Mutations at the interface between an antibody Fv and an ArsR-family regulator

The target was an ArsR-family transcriptional regulator from Eubacteriales: MNNLLLDTNTTQKVRKYIPKKEVLSGLADFFSIFSDATRMKIISALTITEMCVTDISEILGINQTTVSHQLKIMRQAGVVGFRREGKILFYFVTSPIVENVMLNGVVYLGY

The starting design was an antibody Fv: VH: QVQLVQSGAEVKKPGASVKVSCKASGYTSTVYIMNWVRQAPGQGLEWMGLIFSNGAYTNYAQKLQGRVTMTTDTSTSTAYMELRSLRSDDTAVYYCARLELNGLDLYWGQGTLVTVSS VL: DIQMTQSPSSLSASVGDRVTITCKASQNVNKKLGWYQQKPGKAPKRLIYSASSLQSGVPSRFSGSGSGTEFTLTISNLQPEDFATYYCQQLASFPHTFGQGTKLEIK

Backbone model:
């Protein structure tokens, strides 16, 4: 018996189930978006309608530099996208899955 | 404030189906959780299940699995609960209960009496 | 399924009294518990969420406490409008089960 408490068969099963490093990194990056209250606030607003940085800033009471920075993080993770209309970018949530993650969190918390 | 108005009372025979509607009016968010709860005459509350506002996730009480379907129609701000293969012990008042996230307020419909008798 | 057992099943109390209703879970539900009031012919109303958080608009004479498997709803300075049936509900795992109810009669 090596330094493991599990038998060989169980050890092999666990090792087989661990997602590949690329999958783990992708999941971690995705879920990290939801670990920030400011990002959650912005996502909540964008699930209602698309908005530009100025609208998000004014409605939520968050300075534009912070909003722009958070949108960049979320865009790089694929959680938000934008469409350009002249000089203005209108941000939107890319998938209804984003809303479902938020609502599953609400269920987990027992609200 | 949010008001939930449910469809009217129904009398059904065993084996039939019933579909109860729950329409929201007033200021409502587009992101909420709708619960369905029933209460047999003289009995306590029984949680039936829930549905997310976008209709993409449901969870039903195991005893009702296979007989219940919950849906939402965002264009009309209406949620539905359908119970199939009705039995006499399904006689109850059926409530919708909507969790609004902006204040964690839980709003209830007035209830819909469904009577199942031969 | 997590079973929720309330006690007592019923009780009588006078206006001004302090009453306590308890709720016991068959498994640890942490603080994921709600308390509800229901008057005859009416829909339930949530009083408490997360075991001890008072719902907006609910009088402060209502309070909730507990964690894990044992929970208490306390009504201080009981008022005539407080006679009703009270339910607890766990929200730790599906199905979100209710207790069987406690009927409070004012006497």

The Fv met a helical stretch of the target, from Glu99 to Leu109, and the terminal Gly110 and Tyr111. Heavy-chain loops covered the hydrophobic Leu103, Val106 and Val107, while the light chain gathered around the tail. Binder residues carry the prefix H: or L:, target residues have none, and numbering is sequential along each chain. All structures and outcomes here came from computation, and no affinity was measured. Each design was built on, and compared with, the best so far, termed the incumbent.

1. The first design had isoleucine in place of H:Thr28, serine in place of H:Asn54 and lysine in place of L:Leu91. It was a better predicted binder and became the incumbent. In CDR-H1, H:Ile28 found a new hydrophobic partner in Ile48. H:Ser54 left Glu99 but kept the hydrogen bond to Asn100. In CDR-L3, L:Lys91 stayed against Gly110 and added a hydrogen bond to the Tyr111 backbone, which leucine's side chain could not form. No mutation could be credited alone.

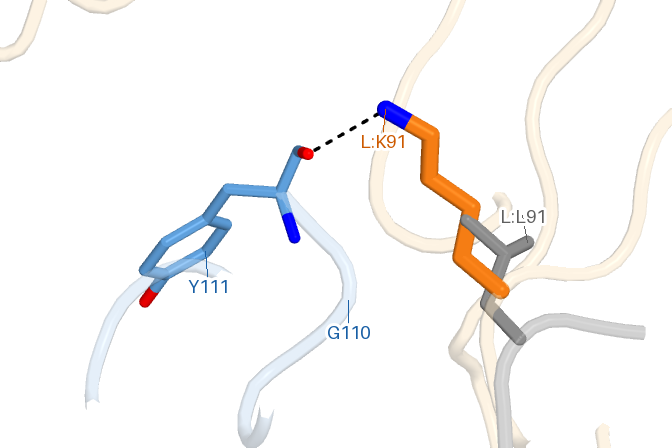
Lysine in place of L:Leu91 near Gly110 and Tyr111, with the old side chain gray, the new one orange and target residues blue. Here and below, any dashes link polar atoms that lie close in one sampled model; some don't hold up in repeat predictions, and the text doesn't count them.

2. Tyrosine in place of H:Phe52, proline in place of H:Thr58 and glutamine in place of L:Ser50 gave a predicted gain, and all were carried forward. The CDR-H2 ring still lay across Asn100, Leu103, Asn104 and Val107, and now hydrogen-bonded to the side chain and backbone of Asn104. In CDR-L2, where serine had only grazed Tyr111, the longer glutamine rested against it and bonded to the Leu109 backbone. Position H:58 made no lasting contact before or after.

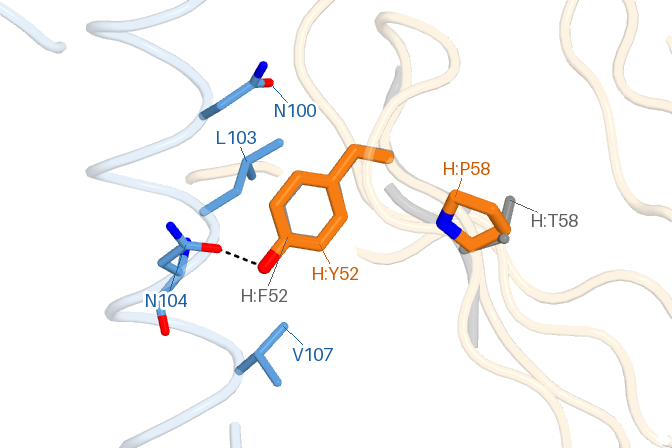
Tyrosine in place of H:Phe52 and proline in place of H:Thr58, with Asn100, Leu103, Asn104 and Val107.

3. With proline in place of H:Gly103, isoleucine in place of L:Val29 and tyrosine in place of L:Phe94, predicted binding was weaker. Neither H:Pro103 nor L:Ile29 held the target, and L:Tyr94 merely preserved the contact with Val107. Elsewhere, H:Ile33 lost Val106 and Val107, and H:Leu101 lost Thr47, suggesting an indirect loosening of the heavy-chain fit.

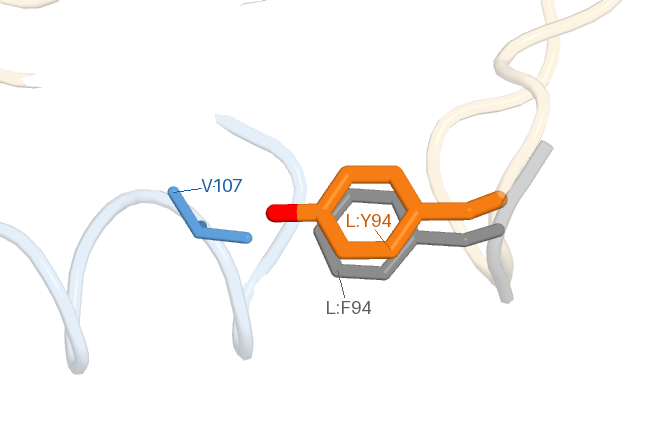
Tyrosine in place of L:Phe94, beside Val107.

4. Isoleucine in place of H:Tyr52, tryptophan in place of H:Leu104 and histidine in place of L:Lys91 made a far poorer predicted binder. The complex could not be modelled reliably, so the new contacts were unknown. The mutations removed the ring bonded to Asn104 and altered positions touching Tyr111, plausibly disturbing both helix and tail recognition.

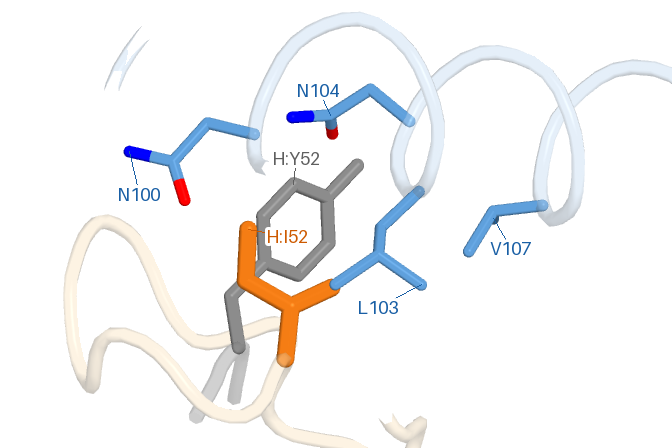
Isoleucine in place of H:Tyr52, with Asn100, Leu103, Asn104 and Val107.

5. A design with phenylalanine in place of H:Tyr52, methionine in place of H:Ser54 and arginine in place of H:Gly103 was expected to be a much weaker binder. Phenylalanine kept the packing but not the bonds to Asn104. Methionine exchanged the Asn100 hydrogen bond for contact with Pro96 and Glu99, and arginine found no partner. H:Ile28 also left Ile48. A new bond from H:Ser53 to Glu99 apparently did not compensate.

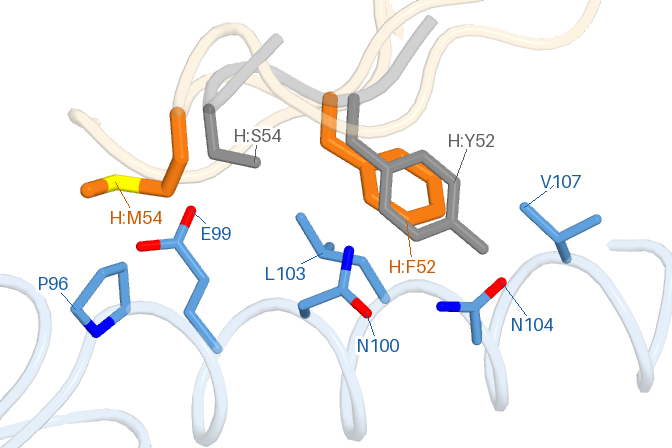
Phenylalanine in place of H:Tyr52 and methionine in place of H:Ser54, with Pro96, Glu99, Asn100, Leu103, Asn104 and Val107.

6. Phenylalanine in place of H:Tyr52, asparagine in place of H:Ser54 and lysine in place of H:Tyr57 brought a predicted loss. Hydrogen bonding to Asn104 again disappeared, and the flexible lysine did not reproduce the contact of H:Tyr57 with Asn100. H:Asn54 retained the bond to Asn100, which may partly explain why the loss was smaller than in design 5.

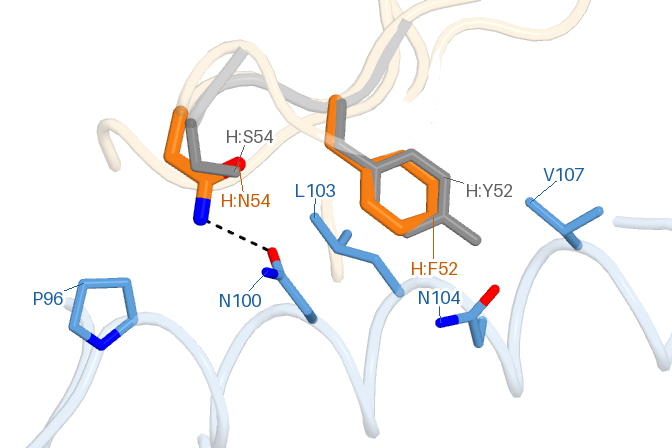
Phenylalanine in place of H:Tyr52 and asparagine in place of H:Ser54, with Pro96, Asn100, Leu103, Asn104 and Val107.

7. Leucine in place of H:Tyr32, alanine in place of H:Ser54 and aspartate in place of H:Leu99 left predicted binding far weaker. No dependable binding arrangement emerged. Alanine lacked the hydroxyl that had bonded to Asn100, and aspartate put a charge where leucine had skirted Val106 and Tyr111. H:Tyr32 had only brushed Leu103, though it might have supported its loop.

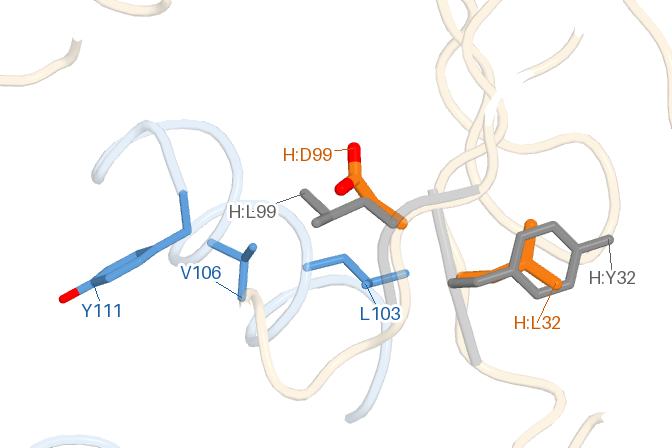
Aspartate in place of H:Leu99 and leucine in place of H:Tyr32, with Leu103, Val106 and Tyr111.

8. The combination of alanine in place of H:Tyr52, phenylalanine in place of H:Leu104 and leucine in place of L:Gln50 produced a large predicted loss. Alanine scarcely reached Asn100 and Leu103 and abandoned Asn104 and Val107. L:Leu50 lay against Gly110 and Tyr111 without bonding to Leu109. H:Phe104 added contact with Val106, but this seemed a poor exchange for the ring and hydrogen bonds removed.

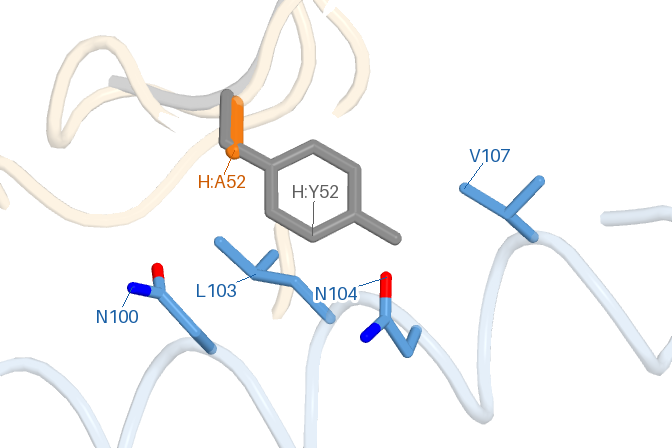
Alanine in place of H:Tyr52, with Asn100, Leu103, Asn104 and Val107.

9. With asparagine in place of H:Ile28, alanine in place of H:Tyr32 and proline in place of L:Gln50, the Fv was a much poorer predicted binder. Its placement on the target was uncertain. Possible causes included a polar residue where isoleucine had met Ile48, a cavity left in CDR-H1, and proline's inability to donate a hydrogen bond to Leu109.

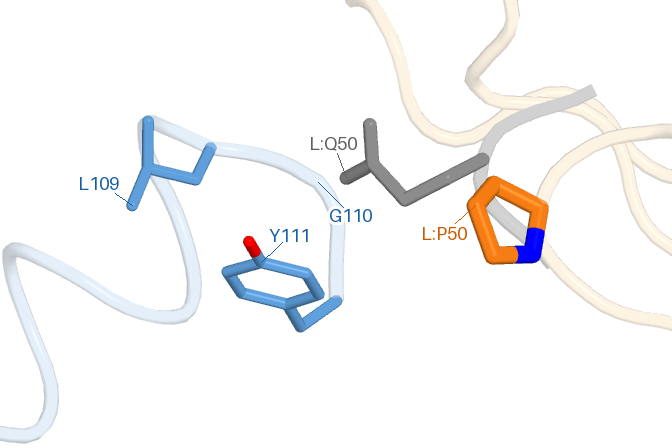
Proline in place of L:Gln50, with Leu109, Gly110 and Tyr111.

10. Predicted binding was far weaker with isoleucine in place of H:Ala56, leucine in place of H:Tyr57 and asparagine in place of H:Gly103. H:Ile56 gained a firmer contact with Asn100, but H:Leu57 lost it, and H:Asn103 engaged nothing. Contacts of H:Ile33 with Val107, H:Leu101 with Thr47 and L:Lys91 with the Tyr111 residue's packing surface also lapsed, suggesting a shift across the interface.

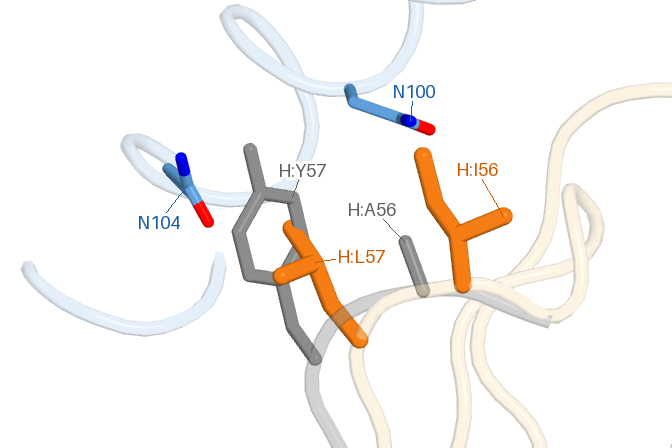
Leucine in place of H:Tyr57 and isoleucine in place of H:Ala56, with Asn100 and Asn104.

11. Proline in place of H:Gly103, lysine in place of H:Leu104 and phenylalanine in place of H:Asp105 yielded a better predicted binder, which became the incumbent. Within CDR-H3, the proline ring settled against Tyr111, which glycine had hardly reached. H:Lys104 gave up leucine's contact there, and position H:105 stayed off the target. The same proline had made no steady contact in design 3, so its new neighbours may have reshaped the loop. The contacts alone did not explain the gain.

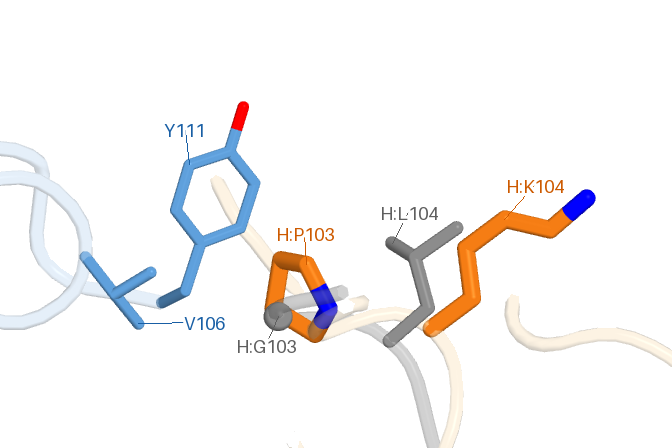
Proline in place of H:Gly103 and lysine in place of H:Leu104, with Val106 and Tyr111.

12. Arginine in place of H:Ser29, phenylalanine in place of H:Tyr57 and arginine in place of L:Lys32 led to a predicted loss. H:Phe57 still met Asn100, and L:Arg32, in CDR-L1, reproduced lysine's bond to the Tyr108 backbone and its packing with Leu109 and Gly110. H:Arg29 only skimmed Thr47, Ile48 and Thr49, while its neighbour H:Ile28 lost Ile48, the clearest hint of a cause.

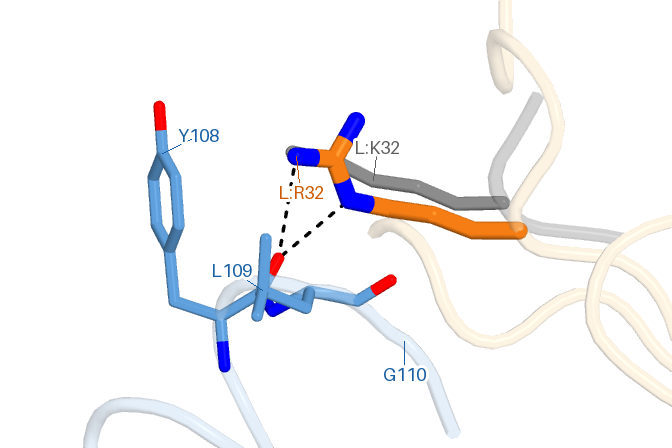
Arginine in place of L:Lys32, with Tyr108, Leu109 and Gly110.

13. Valine in place of H:Tyr52, tyrosine in place of H:Pro103 and arginine in place of L:Gln50 gave a design expected to be a far weaker binder. H:Tyr103 kept contact with Tyr111, and L:Arg50 kept the Leu109 bond while touching more of the tail. Valine, however, reached only Leu103, and H:Tyr57 slipped from Asn100, making the missing ring at H:52 the likeliest explanation.

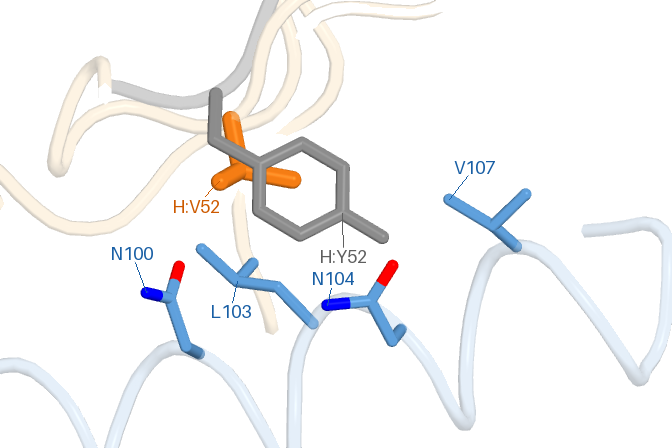
Valine in place of H:Tyr52, with Asn100, Leu103, Asn104 and Val107.

14. The design with tryptophan in place of H:Ser53, threonine in place of H:Ser54 and histidine in place of L:Lys32 was a poorer predicted binder. Tryptophan added contacts with Pro96 and Glu99 and a bond to Asn100, to which threonine also remained bonded. The shorter histidine bonded to the backbone of Leu109 instead of Tyr108, and H:Val31 lost Thr47. These changes may have outweighed the added contact.

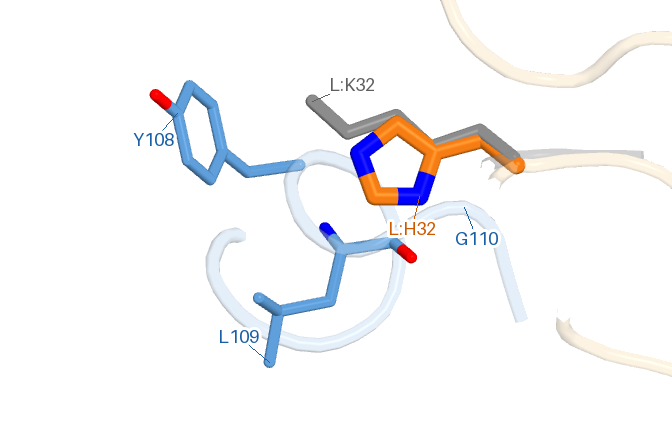
Histidine in place of L:Lys32, with Tyr108, Leu109 and Gly110.

15. Phenylalanine in place of H:Tyr52, serine in place of L:Gln50 and tyrosine in place of L:Phe94 resulted in weaker predicted binding. The aromatic positions kept their packing, but the hydrogen bonds to Asn104 and Leu109 vanished, and serine all but let go of Tyr111. This reversal of the contact-forming mutations of design 2 supported their joint value, although L:Tyr94 could also have contributed.

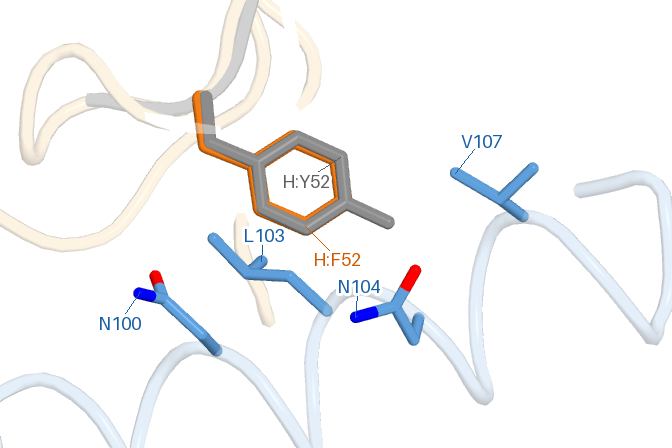
Phenylalanine in place of H:Tyr52, with Asn100, Leu103, Asn104 and Val107.

Design 11 was the best overall, combining its own mutations with those of designs 1 and 2. Its interface was modelled with confidence, and it was a far better predicted binder than the starting Fv: VH: QVQLVQSGAEVKKPGASVKVSCKASGYISTVYIMNWVRQAPGQGLEWMGLIYSSGAYPNYAQKLQGRVTMTTDTSTSTAYMELRSLRSDDTAVYYCARLELNPKFLYWGQGTLVTVSS VL: DIQMTQSPSSLSASVGDRVTITCKASQNVNKKLGWYQQKPGKAPKRLIYQASSLQSGVPSRFSGSGSGTEFTLTISNLQPEDFATYYCQQKASFPHTFGQGTKLEIK

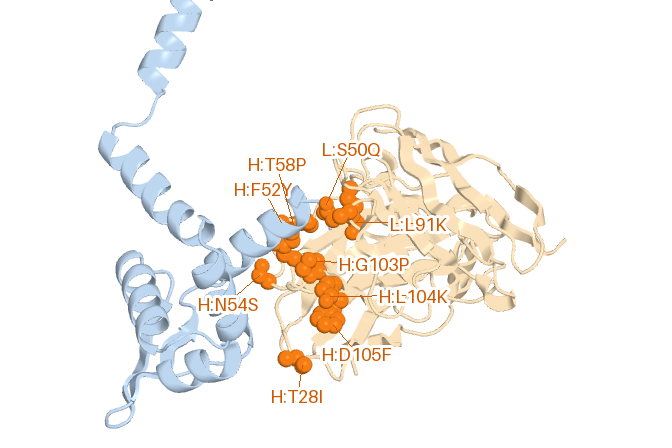
The final complex, with the target pale blue, the binder pale orange and side chains differing from the start as orange spheres.

The predictions favoured hydrophobic cover for the target helix, combined with well-placed hydrogen bonds. Tyrosine at H:52 supplied both, spanning Leu103 and Val107 while bonding to Asn104, and every design that replaced it fared worse. Aliphatic residues at H:31, H:33 and H:101 and phenylalanine at L:94 completed the cover, with H:Ile28 extending it to Ile48. Asn100 was best served by a small polar residue at H:54 and an aromatic ring at H:57.

At the tail, the predictions favoured long hydrogen-bond donors reaching the backbone: L:Lys32 for Tyr108, L:Gln50 for Leu109 and L:Lys91 for Tyr111, with H:Leu99, H:Pro103 and L:Tyr49 resting against that last residue. Because mutations always came in groups, these individual preferences remained inferences. The changes to avoid appeared to be shrinking H:52, placing a charge at H:99, and trading the hydrogen bonds at H:54 or L:50 for nonpolar side chains.